User: The target is an actinomycete bifunctional isochorismate lyase/aryl carrier protein, possibly just one domain: MSDDSTLTRDGVRAEIAELLYEDPAELTDDEDLVDFGLDSVRIMSLVERWRKRGVKITFAELAERSTLAEWWEVLEAR

The starting nanobody, numbered sequentially rather than by an antibody scheme, is: QVQLQESGGGLVQAGGSLRLSCAASGSVSSRGVRGWYRQAPGKQREFVAISFRGAEIYAGSVKGRFTISRDNAKNTVYLQMNSLEPEDTAVYYCNVESGPLQYWGQGTQVTVSA

In silico complex, binder last:
């Protein structure tokens, strides 16, 4: 409950939207993240942030995927 | 399975330049991520630069001064560091990503004197 190490789909949505100064409700599961405004620098920022919290993820795994749904598939397995 | 060897570190005066090299041995995909990270005394390791499928991504503090490049035929990645500042003093680590895994070199010391 107070443990930040567990990511959720809605949590990931919120973190992406925060970086882009957007409302999380505007980011749907199937929206193309690049079209939503996410660039490689911001992806690297998320990777760094999540790694510091103990998530075992790499830049390539996220950069190769286009949507929140696809990102969640990789992240939930971790 | 992957071994990384950094070289090119050393002592340089502020304003100077250094070029770091990182040779990889073992099975390393040319399509993978290659990167440089650094760790200054008393700080956590931080991202410096990565190269992925033709894209080059830099930390804000080094953008415009540092350039990552790679030679896939030699399995080598380079970091050209120009306009060095004392704040760039750190151990620089080469990094390779393969799937969820990261491989790290031993590090090379870069010291920038005023």
């Amino acid at each position: 409950m107070s443990d930040d190490s567990t990511l959720t789909r809605d949590g990931v949505r919120a973190e992406i939207a925060e970086l882009l100064y957007e409302d999380p409700a505007e980011l749907t599961d199937d929206e193309d993240l690049v079209d939503f405004g996410l660039d490689s620098v911001r992806i690297m920022s998320l990777v760094e942030r999540w790694r510091k919290r103990g998530v075992k993820i790499t830049f390539a795994e996220l950069a190769e995927r286009s949507t929140l749904a696809e990102w969640w598939e990789v992240l939930e397995a971790r | 399975q992957v071994q990384l060897q950094e070289s090119g570190g050393g002592l340089v005066q502020a304003g100077g330049s250094l070029r770091l090299s990182c040779a990889a041995s073992g099975s390393v995909s040319s399509r993978g991520v290659r990167g440089w990270y650094r760790q200054a005394p008393g700080k956590q390791r931080e991202f410096v630069a990565i190269s992925f499928r033709g894209a080059e991504i830099y930390a804000g503090s080094v953008k415009g001064r540092f350039t990552i490049s790679r030679d896939n035929a030699k399995n080598t990645v380079y970091l050209q560091m120009n306009s060095l500042e004392p704040e760039d003093t750190a151990v620089y680590y080469c990094n390779v990503e393969s799937g969820p895994l990261q491989y790290w070199g031993q590090g090379t010391q870069v010291t920038v004197s005023a």

Where do they meet?

Model: On a mostly helical patch. The binder's CDR2 covers target Ser40, Val41, Phe59, Ala60 and Glu64, while framework Tyr37 and Phe47 rest on target Met44. In CDR3, Glu97 forms a salt bridge with target Arg51, and Gly99 makes a backbone hydrogen bond to target Thr58. All structures and binding changes here are computed, not measured.

User: Does F52Y/R53K/I57V, in CDR2, raise, lower or preserve binding?

Model: It raises predicted binding, giving the best design so far. Tyr52 keeps the old phenylalanine's contact with target Phe59 and trades Ala60 and Glu64 for Ala63. The smaller Val57 stays on target Ser40 and Val41, exchanging Phe59 for Met44. Lys53 loses arginine's salt bridge to target Glu64. Better hydrophobic fit may outweigh that loss, but no edit can be credited alone.

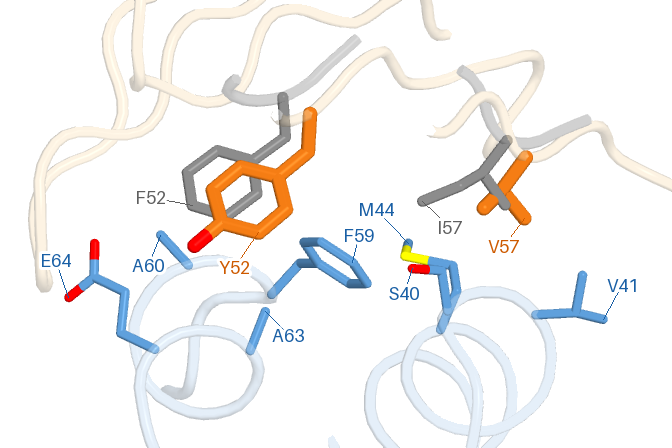
F52Y and I57V beside target Met44, Phe59 and Ala63, with old side chains gray, new ones orange and target residues blue. Each close-up shows one of several predicted models, with close polar atoms joined by dashes; the text goes by what most predictions agree on, which may be fewer bonds.

User: Would I50V/Y52L/G99I count as affinity maturation?

Model: No, predicted affinity erodes sharply, and no reliable complex emerges. Ile50 and Tyr52 both lie against target Phe59, so shrinking them may loosen its cover. Isoleucine at 99 could also strain the backbone that bonds to target Thr58.

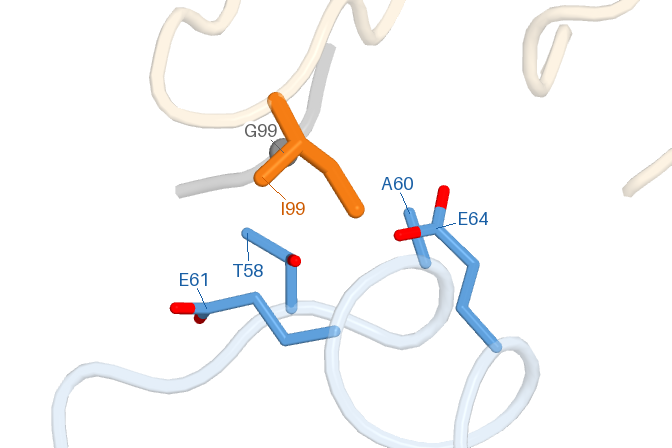
G99I overlaid on the earlier pose, near target Thr58 and Ala60.

User: What happens to binding with V33E/Y52F?

Model: It likely falls steeply, with no trustworthy placement. Val33 in CDR1 touches target Phe59 and Ala60, a greasy spot for a carboxylate. Since the starting design accommodates Phe52, Glu33 is the stronger suspect.

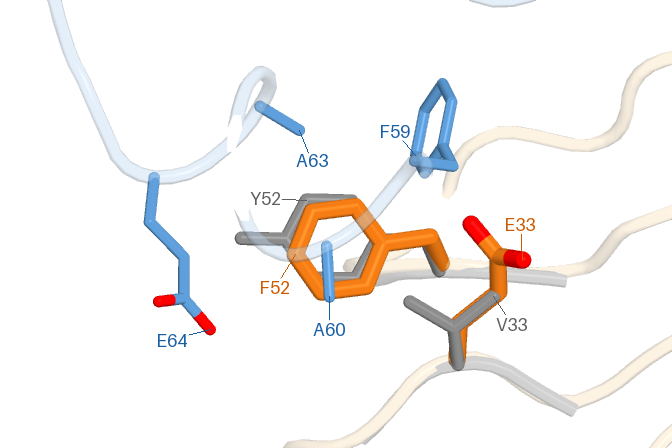
V33E and Y52F overlaid on the earlier pose, near target Phe59 and Ala60.

User: Say we introduce V33A/A55I. Gain, loss or no real change?

Model: A predicted gain, making this the best design so far. Ala33 only grazes target Ala60, and Ile55 in CDR2 brushes Phe59 as well as Ser40. Meanwhile, binder Tyr52 gains packing against target Ala60 and Glu64, and a hydrogen bond to the latter. The smaller residue at 33 may let the ring settle.

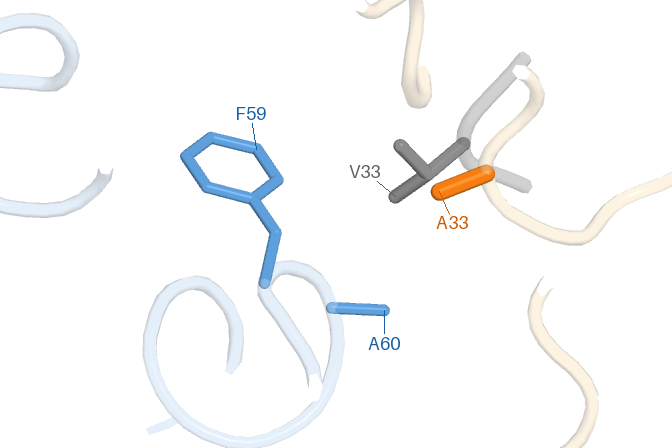
V33A beside target Phe59 and Ala60.

User: True or false: with P100E/L101T, the nanobody binds less well than the best design so far.

Model: True, it is predicted to bind far less well. Both CDR3 residues originally just skim the target. Glu100 now sits near the like-charged target Glu61, Thr101 has no lasting contact, and binder Gly99 loses its bond to target Thr58. Repulsion and the loss of proline's rigidity may unsettle the loop.

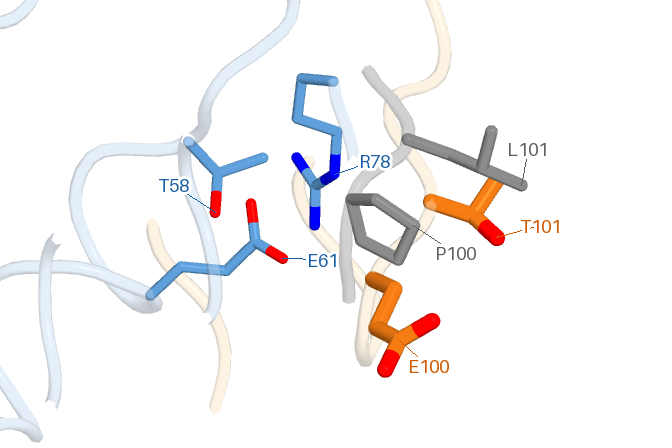
P100E and L101T near target Thr58, Glu61 and Arg78.

User: Does Y52L/E97F/G99R raise, lower or preserve binding?

Model: It lowers predicted binding greatly, leaving the pose uncertain. Glu97 pairs with target Arg51 and accepts hydrogen bonds from the backbone of Phe59 and Ala60; phenylalanine can do neither. Tyr52's ring and Gly99's flexibility disappear too.

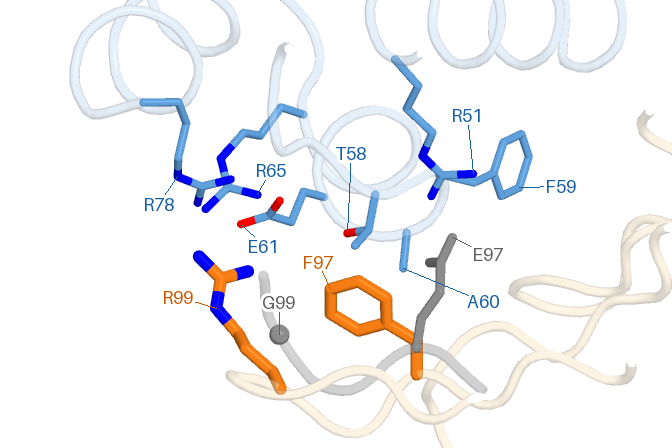
E97F and G99R overlaid on the earlier pose, near target Arg51, Thr58 and Phe59.

User: Would Y52W/K53E/V57Y mature affinity?

Model: No, computed affinity drops heavily, without a dependable pose. In the best design so far, Lys53 now forms a salt bridge with target Glu64, which glutamate would repel. Larger rings at 52 and 57 may also crowd target Phe59.

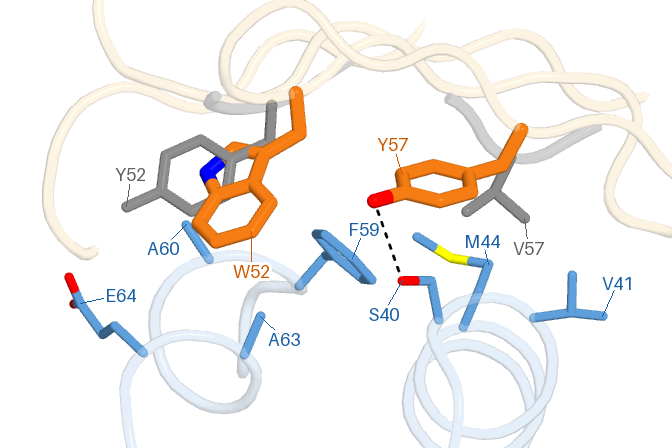
Y52W and V57Y with target Val41, Met44, Phe59 and Glu64.

User: How does binding change with V57R/E97W?

Model: It likely plunges, and the model cannot place the binder confidently. Arginine puts a long, charged chain where Val57 nestles against target Val41, Met44 and Phe59. Tryptophan removes the charge facing target Arg51. Either could be enough.

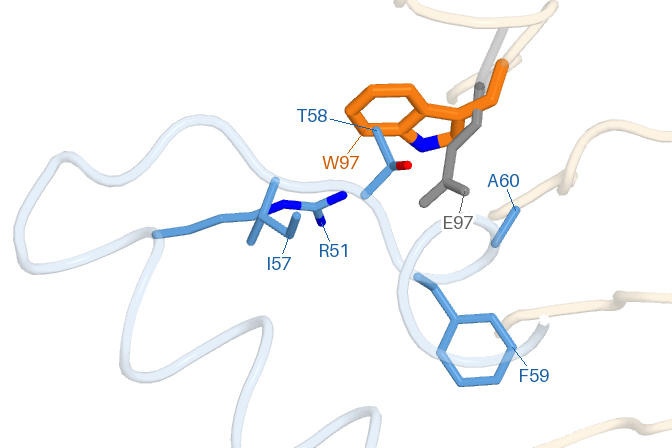
E97W overlaid on the earlier pose, near target Arg51, Thr58 and Phe59.

User: Suppose we make Y52V/E97N/Q102E. Gain, loss or neither?

Model: A large predicted loss, with no convincing complex. Gln102 in CDR3 lies at the fringe of target Arg51, but an acid there evidently cannot offset the other edits. Asn97 is shorter and neutral, and Val52 lacks tyrosine's reach.

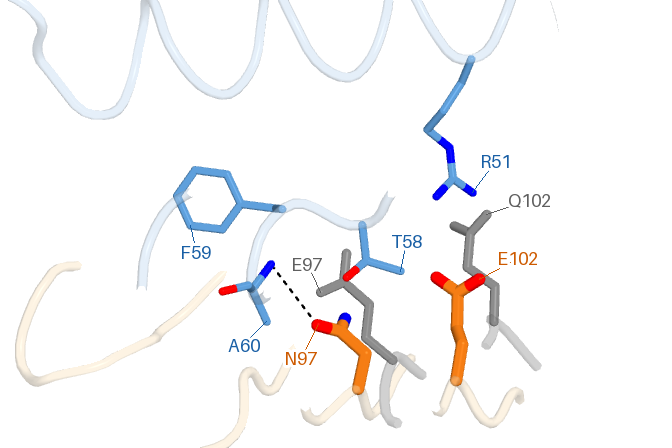
E97N and Q102E with target Arg51, Thr58 and Phe59.

User: True or false: Y52E/K53R/L101R weakens binding.

Model: True, markedly so in the prediction, which finds no secure pose. Glu52 would replace a hydrogen-bond donor with a repelling charge beside target Glu64. Arg53 pairs with that residue in the starting design, so it seems less culpable. Arg101's part is unclear.

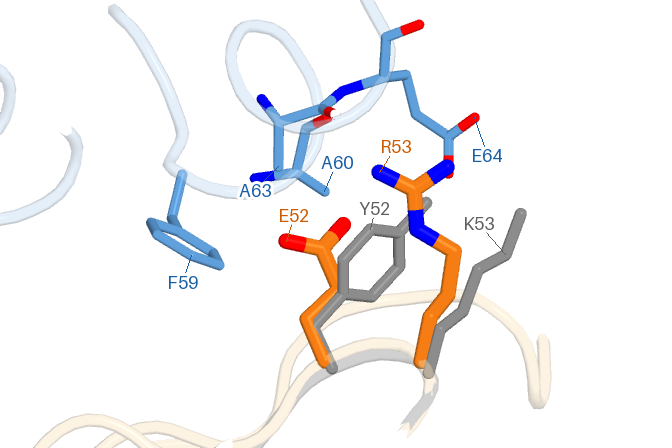
Y52E and K53R overlaid on the earlier pose, near target Phe59 and Glu64.

User: Is binding raised, lowered or preserved by Y52I/P100I?

Model: Much lowered, by prediction, and the arrangement is unresolved. Isoleucine is hydrophobic but lacks the flat ring and hydroxyl with which Tyr52 spans target Phe59 to Glu64. Replacing Pro100 may also loosen CDR3.

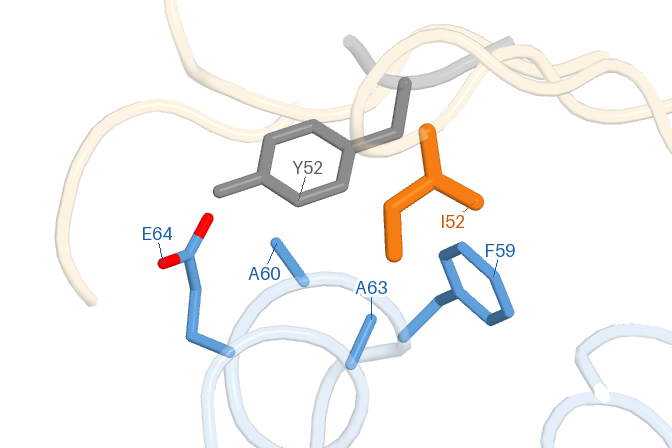
Y52I overlaid on the earlier pose, near target Phe59, Ala63 and Glu64.

User: Is Y52L/V57P/L101E affinity-maturing?

Model: No, modelled affinity erodes badly, with no reliable docking. Leu52 cannot hydrogen-bond to target Glu64, and Pro57 may distort the strand facing target Val41 and Met44. Glu101's own effect cannot be separated.

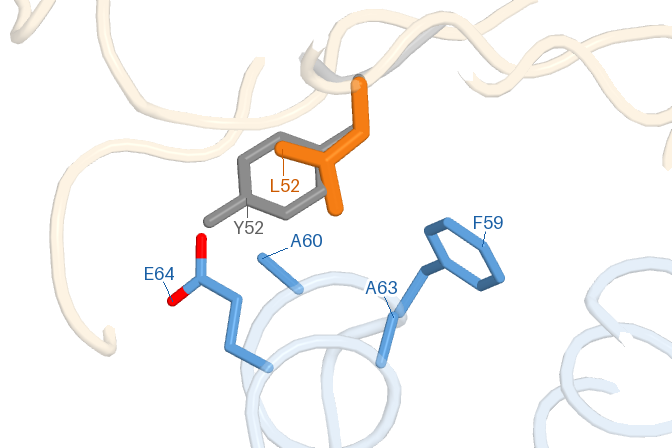
Y52L with target Phe59, Ala60 and Glu64.

User: What happens with R31D/Y52F/L101D?

Model: Binding likely goes far down. Phe52 keeps tyrosine's packing but loses the hydrogen bond to target Glu64, and binder Gly99's bond to target Thr58 also vanishes. Position 31 in CDR1 stays off the target, while Asp101, like leucine, grazes target Thr58. The lost bonds may contribute, though the drop is large for such modest changes.

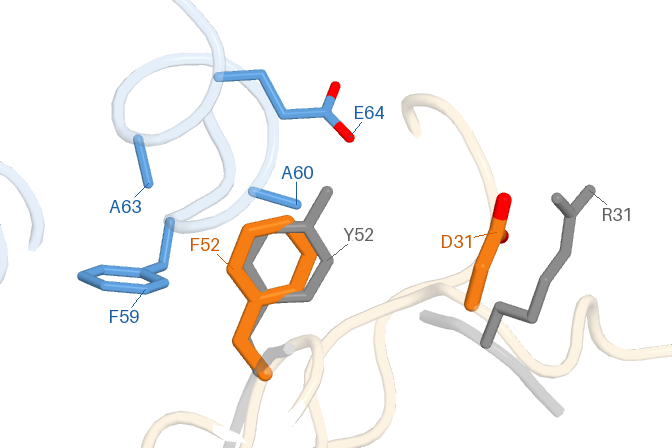
Y52F and R31D, with target Phe59, Ala63 and Glu64.

User: Say we introduce G32H/R34M/L101D. Gain, loss or no real change?

Model: A predicted gain, and it becomes the best design so far. Asp101 swaps leucine's glancing contact for a salt bridge with target Lys56, against which binder Pro100 now packs. CDR1 positions 32 and 34 have no steady target contact before or after. The bridge is a plausible cause, but L101D forms none in the previous step, so the CDR1 edits may help indirectly.

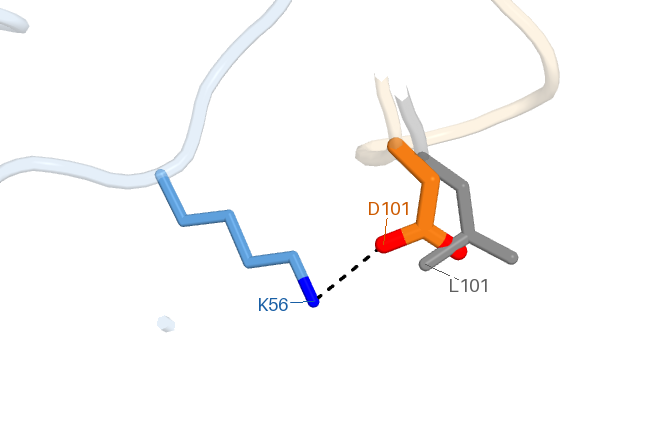
L101D beside target Lys56.

User: True or false: R31K/G54S makes binding worse.

Model: False; it is expected to bind about as well, and the edits are not kept. Neither position engages the target, before or after. Binder Ile55 leans a little more on target Phe59, without evident benefit.

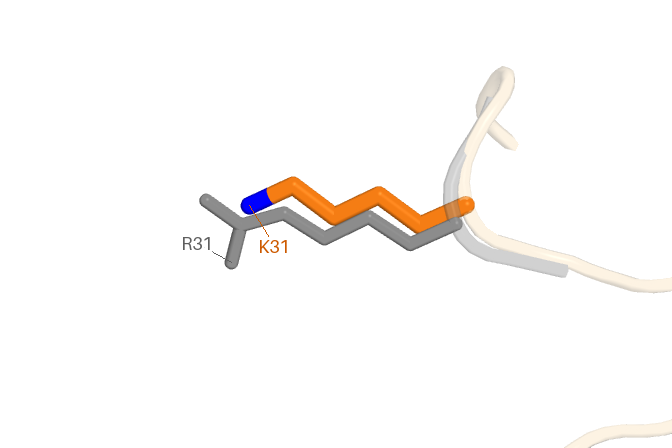
R31K, with no target residue close enough to draw.

User: Does A33V/I50W/D101Q raise, lower or preserve binding?

Model: It lowers predicted binding sharply, leaving no credible pose. Tryptophan may be too large for Ile50's place against target Phe59, and neutral Gln101 gives up the salt bridge to target Lys56. Val33 fits earlier designs, so it probably cannot explain this alone.

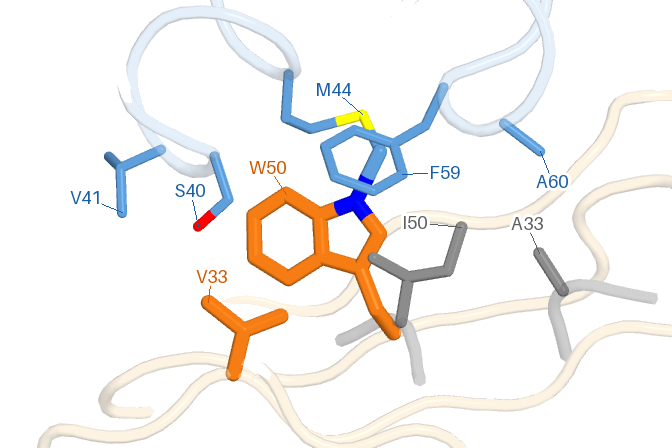
I50W and A33V with target Met44, Phe59 and Ala60.

User: Which design comes out best, and what does this target want?

Model: The one combining F52Y/R53K/I57V, V33A/A55I and G32H/R34M/L101D, with a confidently modelled interface and far better predicted binding than the start: QVQLQESGGGLVQAGGSLRLSCAASGSVSSRHAMGWYRQAPGKQREFVAISYKGIEVYAGSVKGRFTISRDNAKNTVYLQMNSLEPEDTAVYYCNVESGPDQYWGQGTQVTVSA

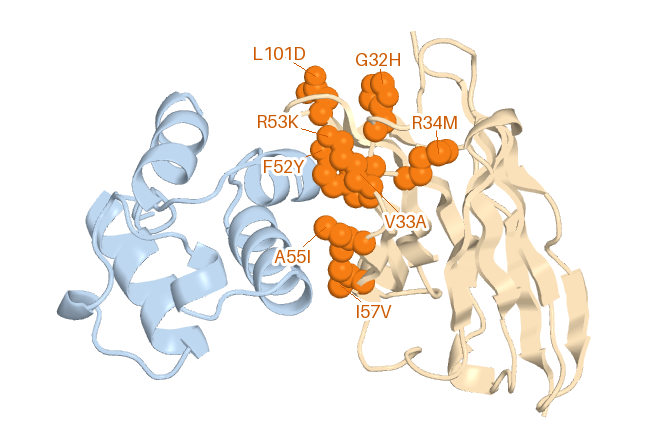
The final complex, with the target pale blue, the binder pale orange and changed side chains as orange spheres.

The predictions favor compact hydrophobics, Ile50 and Val57, around target Phe59, with framework Phe47 on target Met44 and a small residue at binder position 33. They favor Tyr52, whose ring packs while its hydroxyl reaches target Glu64. Charges should be complementary: binder Lys53 to target Glu64, Glu97 to Arg51, and Asp101 to Lys56. Gly99 and Pro100 appear to hold CDR3 along the target's Lys56–Thr58 loop.

They disfavor replacing binder Tyr52 or Glu97, adding bulk at 50 or 57, and placing acids at 33, 52, 53 or 100. Because every step combines edits, these preferences remain inferences.